Scientist: The target is an antitoxin Xre/MbcA/ParS-like toxin-binding domain-containing protein from Azospirillum: MSWDDFDTKRRARKGAPSDEERRAAAEARANAEMARLCAAVFATGQGRELLVALRRRTKDRVLGPDASASALFHLEGQRQLVHAIETWTADGTRTDPSDLRAGLAGTD

The starting design is a 71-residue minibinder: MENVSYEEMKNAALKLWEFAVKIVRGYLEEEVKKAKSEEEKRKIIEEFMKGAIEFLEELIELVEEVAEKNE

Predicted structure:
Amino acid sequence: MSWDDFDTKRRARKGAPSDEERRAAAEARANAEMARLCAAVFATGQGRELLVALRRRTKDRVLGPDASASALFHLEGQRQLVHAIETWTADGTRTDPSDLRAGLAGTD
Amino acid sequence: MENVSYEEMKNAALKLWEFAVKIVRGYLEEEVKKAKSEEEKRKIIEEFMKGAIEFLEELIELVEEVAEKNE
């Protein structure tokens, strides 16, 4: 890609977003919404109990050697979900009023 | 102390279930590509749907257990 091509694409992007930019923005909005949802729920005492129970049913669950492919796929998807919840919860508490949370971190 | 309602936990569980289903659907699509017959494809999809429903039921039961425990 030449410098002129790079500069042209940069200017076009300022005028109107590409399909890739629209998809990325939609994905970022969806991730931000999930982070806010997870922080609102799983950073609470009741929500942490729910997350603990979910972790036990997924990350601590052991399938036998005769488990079907479907059972393996579902367990893996559930493990990825738990990882995503933990990531989203951390992101949500850090992003949305993390200034307030940082100020309260030593009170509890 | 911040509290979260049963309805809030349930609504979150439903959205999170949709996320998990999307992940498993990705694996499903690869298995369907490998299928050698329409009947095998149908069975793969049926097992996927059954597993997804079972997980939703488990999620709702967990939400109910947590809500009851804290009432």
């Amino acid at each position: 890609m030449s410098w002129d091509d790079f500069d042209t694409k940069r200017r076009a992007r300022k005028g109107a977003p590409s399909d890739e930019e629209r998809r990325a923005a939609a994905e970022a909005r969806a991730n931000a919404e999930m982070a806010r949802l997870c922080a609102a729920v799983f950073a609470t005492g009741q929500g942490r109990e729910l997350l603990v129970a979910l972790r036990r049913r997924t990350k601590d669950r052991v399938l036998g050697p005769d488990a079907s492919a479907s059972a393996l796929f579902h367990l893996e998807g559930q493990r990825q979900l738990v990882h995503a919840i933990e990531t989203w919860t951390a992101d949500g508490t850090r992003t949305d009023p993390s200034d307030l949370r940082a100020g309260l971190a030593g009170t509890d | 102390m911040e509290n979260v309602s049963y309805e809030e936990m349930k609504n979150a569980a439903l959205k999170l279930w949709e996320f998990a289903v999307k992940i498993v659907r990705g694996y499903l699509e690869e298995e369907v590509k490998k299928a050698k017959s329409e009947e095998e494809k149908r069975k793969i999809i049926e097992e996927f749907m059954k597993g997804a429903i079972e997980f939703l039921e488990e999620l709702i039961e967990l939400v109910e257990e947590v809500a009851e425990k804290n009432e």

How does it sit?

Colleague: Every structure and binding outcome here is predicted rather than measured. The binder lays two helices against the target. On the first, L16 nestles among target M34, F42, L81, I85 and W88, and Y27 meets target F73. On the second, F55, L59 and L62 gather around target L54.

Scientist: In the first round, does E2Y/A20K/L62R impair binding?

Colleague: Yes, predicted binding is severely impaired. Binder K20 hydrogen-bonds to target H74 but brings charge against the greasy target L81, where alanine sat. Binder R62 loses leucine's contact with target L54 and lies near the like charge of target R57. Either misplaced charge could be responsible.

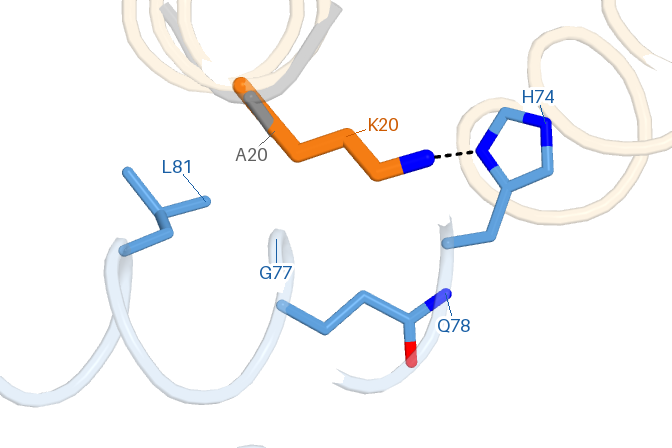
A20K beside target H74, G77, Q78 and L81, with the old side chain gray, the new one orange and target residues blue. Dashes in these pictures mark polar contacts in a single prediction; the text goes by what most predictions agree on, which may be fewer bonds.

Scientist: Imagine the starting design with only K15R/E58K/K69R. How would its affinity compare?

Colleague: Predicted affinity is far lower, with no reliable placement. Originally, binder K15 rests on target L37, and binder K69 grazes target E49. E58K reverses a charge near target R57 and R61, so repulsion is plausible.

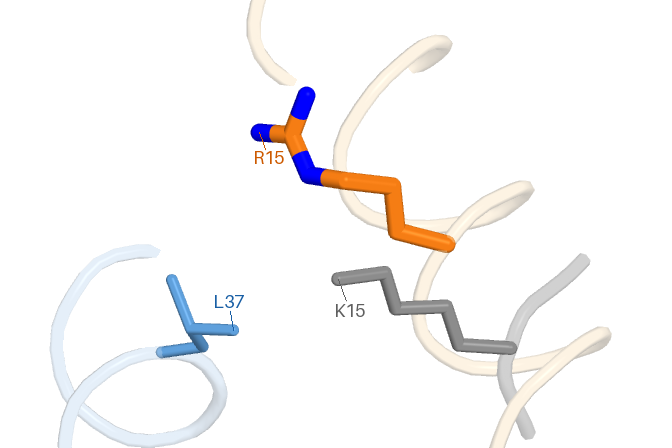
K15R beside target L37.

Scientist: What is the expected affinity change for I23Y/L62A/N70Q?

Colleague: A large decrease, with no dependable bound structure. Tyrosine may crowd target G77 and Q80, alanine probably leaves target L54 less covered, and glutamine may disturb binder N70's hydrogen bond to target E49.

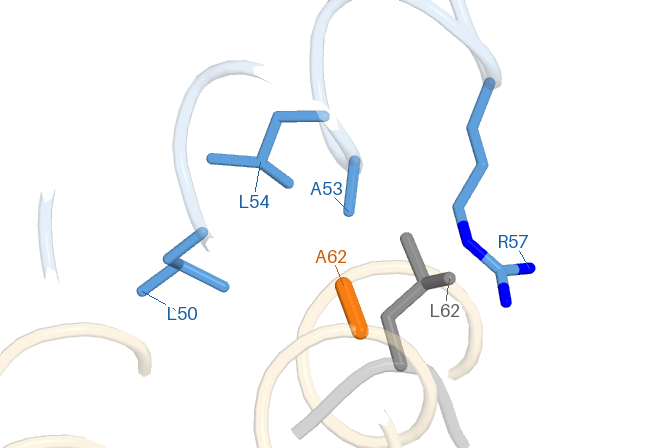
L62A beside target L50, A53, L54 and R57.

Scientist: Does E2S/V4Y/L59F leave affinity intact?

Colleague: No, predicted affinity drops sharply, and the binder's position becomes uncertain. Binder V4, in a loop, fits against target V41, T44 and Q46, and binder L59 against target L54. Aromatic rings may be too bulky in either spot.

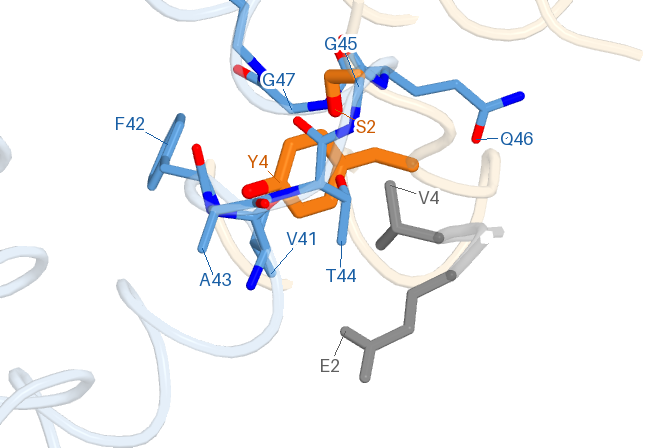
V4Y and E2S, overlaid on the earlier pose, beside target V41 through R48.

Scientist: What does E2N/A20M/N70H do to affinity?

Colleague: It raises predicted affinity, and this design becomes the incumbent. Binder A20 reached only target L81, whereas methionine also reaches target G77 and Q78, plausibly filling space without adding charge. Binder H70 keeps the hydrogen bond to target E49 and adds packing there, while binder N2 stays peripheral. No substitution can be credited alone.

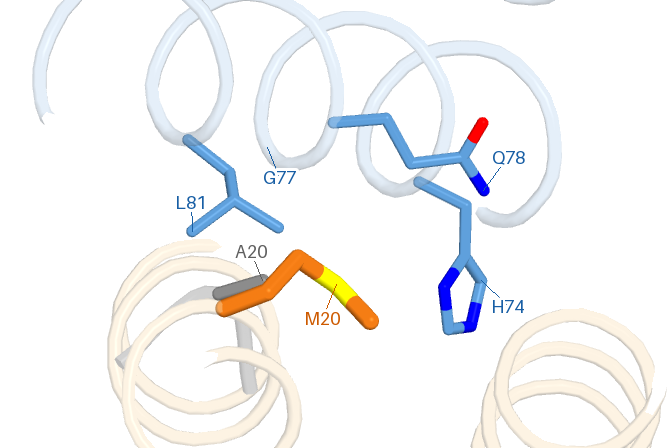
A20M beside target H74, G77, Q78 and L81.

Scientist: Say what V4H/E31Y/H70Q does to the new incumbent's interaction with the target.

Colleague: It loosens the modelled interaction. Binder H4 gives up valine's packing and backbone hydrogen bond to target Q46, and binder Q70 loses target E49. Binder Y31 adds contact with target A69, apparently too little to compensate.

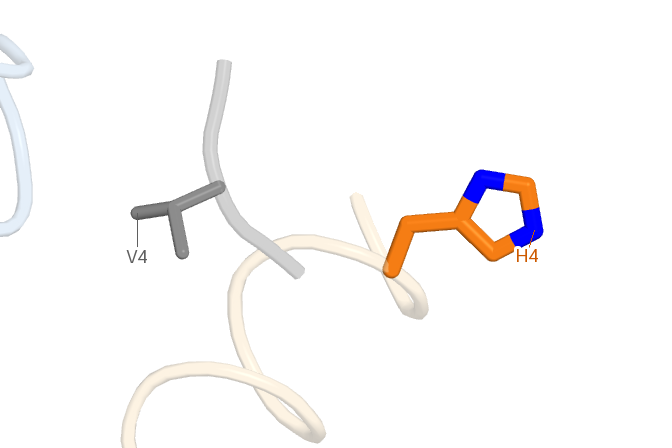
V4H, with the old binder overlaid on the new pose and no target residue near enough to draw.

Scientist: Does E8D/Y27R/A52I impair binding?

Colleague: Yes, binding is predicted to weaken. Binder R27 still meets target F73 but loses tyrosine's contact with target E76 and hydrogen bond to target Q80, suggesting that a ring suits this surface. Binder positions 8 and 52 only skim the target, before and after.

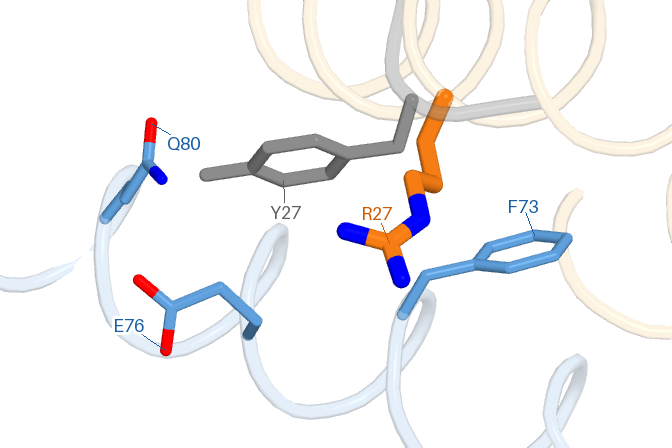
Y27R beside target F73, E76 and Q80.

Scientist: Imagine the incumbent with only N3S/L16K/E58L. How would its affinity compare?

Colleague: Computed affinity is much lower, and no convincing complex forms. Binder N3 and E58 are marginal contacts, so suspicion falls on L16K, which would bury a charge in the target's hydrophobic pocket around F42 and W88.

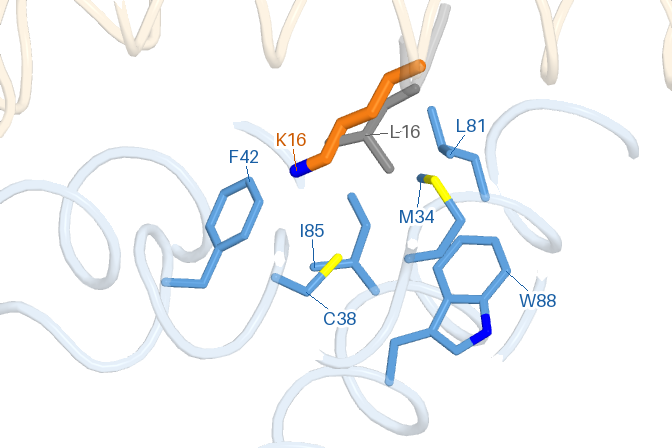
L16K, overlaid on the earlier pose, among target M34, C38, F42, L81, I85 and W88.

Scientist: What affinity change is expected for E47L/E58K/L59P?

Colleague: A steep predicted decrease, without a trustworthy pose. Proline replaces a leucine touching target L54 and probably disrupts the binder's second helix. Binder K58 may be repelled by target R57, and binder L47 would put a greasy group near target S68 and S70.

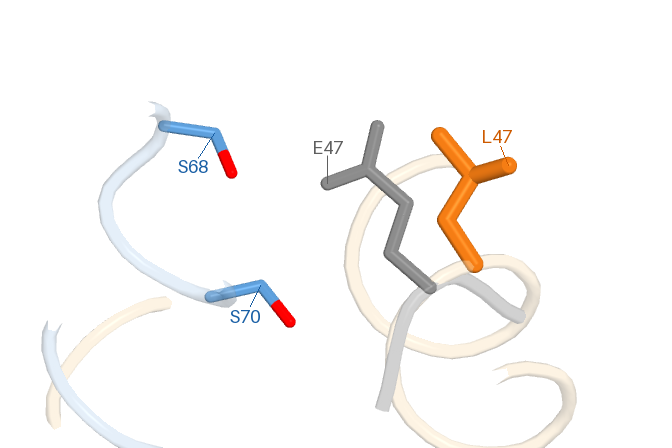
E47L, overlaid on the earlier pose, beside target S68 and S70.

Scientist: Does affinity stay intact with A12I/L16R/Y27I?

Colleague: No, it falls heavily in the prediction, leaving the placement unresolved. L16R would again push charge into the hydrophobic pocket. Y27I removes the ring beside target F73, and A12I adds bulk against target L37, so the blame may be shared.

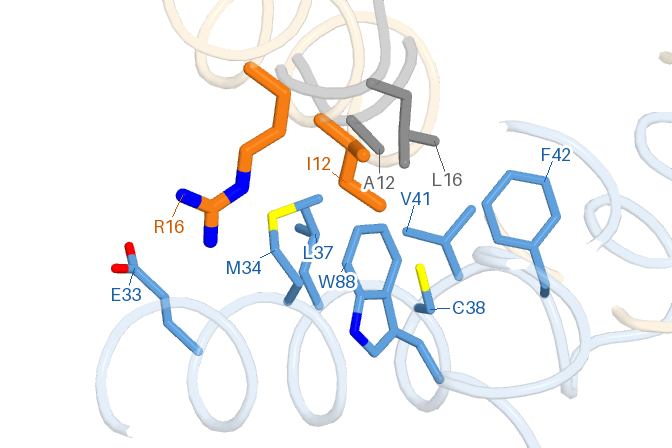
L16R and A12I, overlaid on the earlier pose, near target M34, L37, V41, F42 and W88.

Scientist: What does M20R/E31L/H70S do to affinity?

Colleague: It greatly lowers predicted affinity. Binder R20 keeps methionine's contacts and hydrogen-bonds to target H74, but as with lysine, burying a charge probably costs more than that bond repays. Binder S70 also trades target E49 for a hydrogen bond to target Q46, while binder L31 still touches target F73.

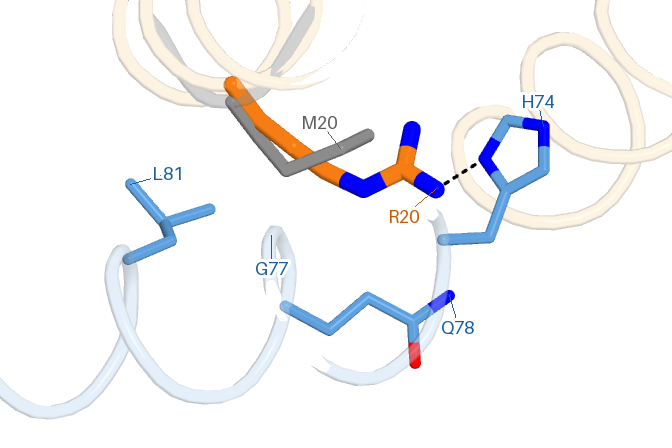
M20R beside target H74, G77, Q78 and L81.

Scientist: Say what I23M/Y27Q/L62S does to the interaction.

Colleague: It is predicted to loosen it. Binder S62 hydrogen-bonds to target R57 but surrenders leucine's packing across target L50, A53, L54 and R57. Binder Q27 retains only target F73. Binder M23 gains target G77, seemingly a poor exchange for those losses.

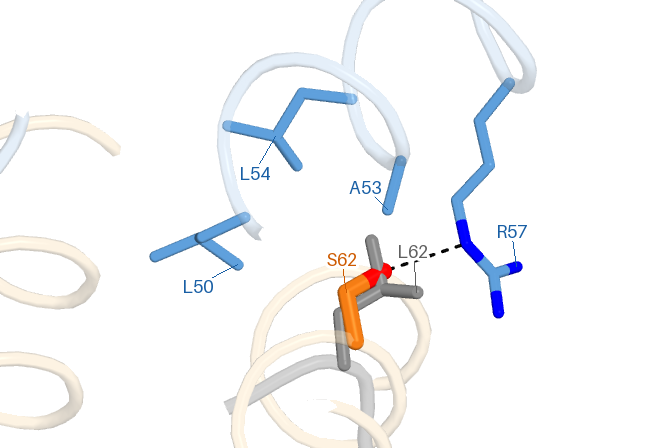
L62S beside target L50, A53, L54 and R57.

Scientist: Does N2K/I23M/E31V impair binding in this round?

Colleague: Yes, modelled binding is impaired, though the contacts don't clearly say why. Binder K2 remains peripheral, V31 keeps target F73, and binder M23 adds target G77. Elsewhere, binder F19 and Y27 lose target A84 and E76 respectively, perhaps reflecting a small shift.

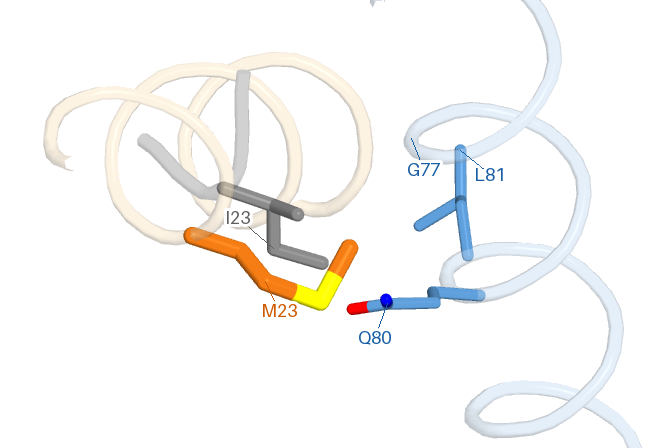
I23M beside target G77, Q80 and L81.

Scientist: Picture the incumbent with just E8I/L28A/L59K. How would affinity compare?

Colleague: Expected affinity is far lower, and the binder finds no settled position. L59K would put charge against target L54, near target R57, while L28A shortens a side chain resting on target F73. Both could undermine hydrophobic packing.

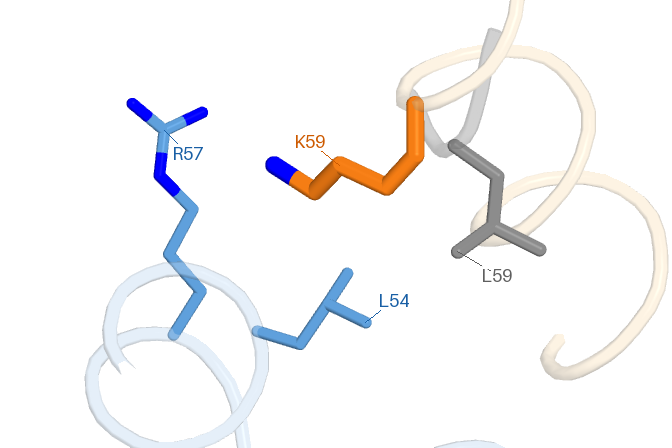
L59K beside target L54 and R57.

Scientist: What is the expected affinity change for F19Y/F48M/L62Y?

Colleague: None to speak of, so the incumbent stays. Binder Y19 and Y62 keep their predecessors' contacts, suggesting that both sites tolerate tyrosine. Binder M48 loses packing against target H74 but keeps the backbone hydrogen bond. A new salt bridge between binder E58 and target R57 comes with no net gain.

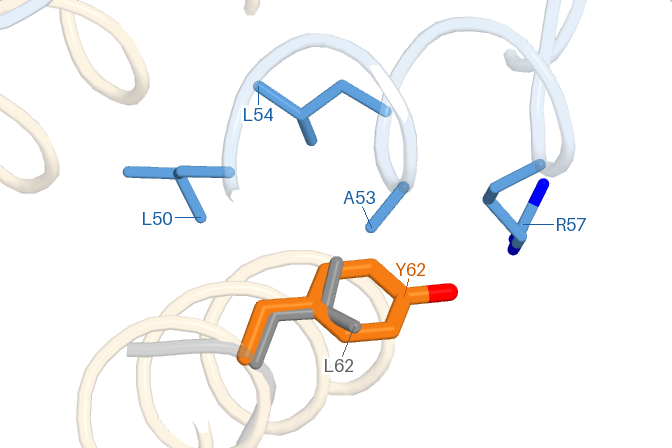
L62Y beside target L50, A53, L54 and R57.

Scientist: Does F19V/Y27F/A52S leave affinity intact?

Colleague: No, predicted affinity actually increases, and all three substitutions are kept. Binder F27 loses the hydrogen bond to target Q80 but lies across target F73, E76, G77 and Q80, so the ring seems to matter more than the hydroxyl. Binder S52 hydrogen-bonds to target H74, which alanine only brushed. The smaller binder V19 releases target A84 but keeps target L81 and W88. Their separate contributions are unknown.

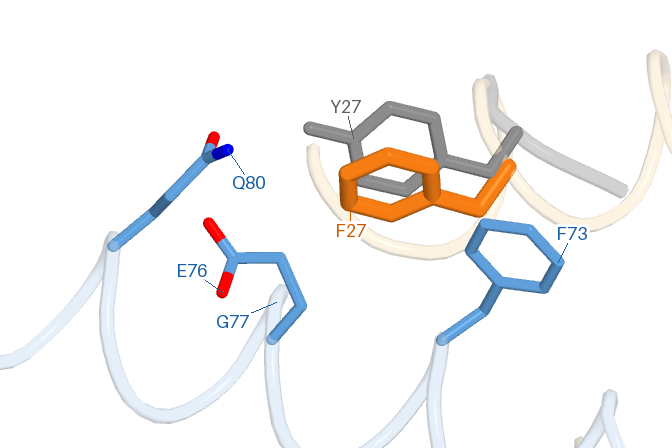
Y27F beside target F73, E76, G77 and Q80.

Scientist: Which design is best overall?

Colleague: The one combining E2N/A20M/N70H with F19V/Y27F/A52S. It is predicted to bind far better than the start, with a confidently modelled interface: MNNVSYEEMKNAALKLWEVMVKIVRGFLEEEVKKAKSEEEKRKIIEEFMKGSIEFLEELIELVEEVAEKHE

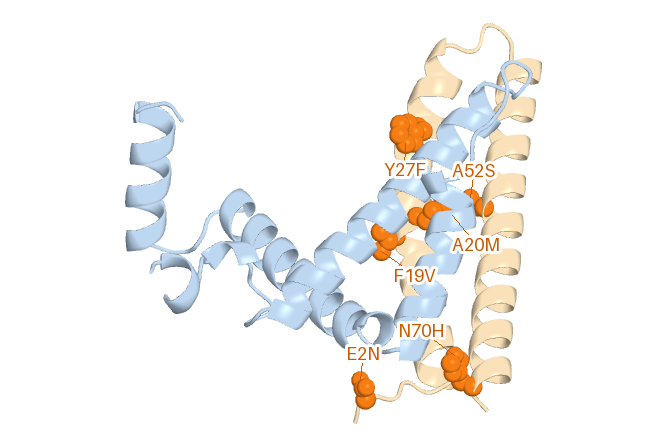
The final complex, with the target pale blue, the binder pale orange and side chains that differ from the start as orange spheres.

Scientist: What does this target want from a binder?

Colleague: Substitutions came in groups, so the lessons are inferences. On the binder's first helix, the predictions favor leucine at 16 in the target's F42 and W88 pocket, methionine at 20 against target L81, and an aromatic ring at 27 beside target F73. On the second, they favor leucine at 59 and a large uncharged residue at 62, both covering target L54, alongside the unchanged binder F55.

Around that core, the favored design has binder V4 against target V41 and Q46, binder S52 hydrogen-bonded to target H74, and binder H70 to target E49. The predictions disfavor positive charge at binder positions 16, 20, 58, 59 and 62, proline within the second helix, a small residue at 62, and losing the ring at 27.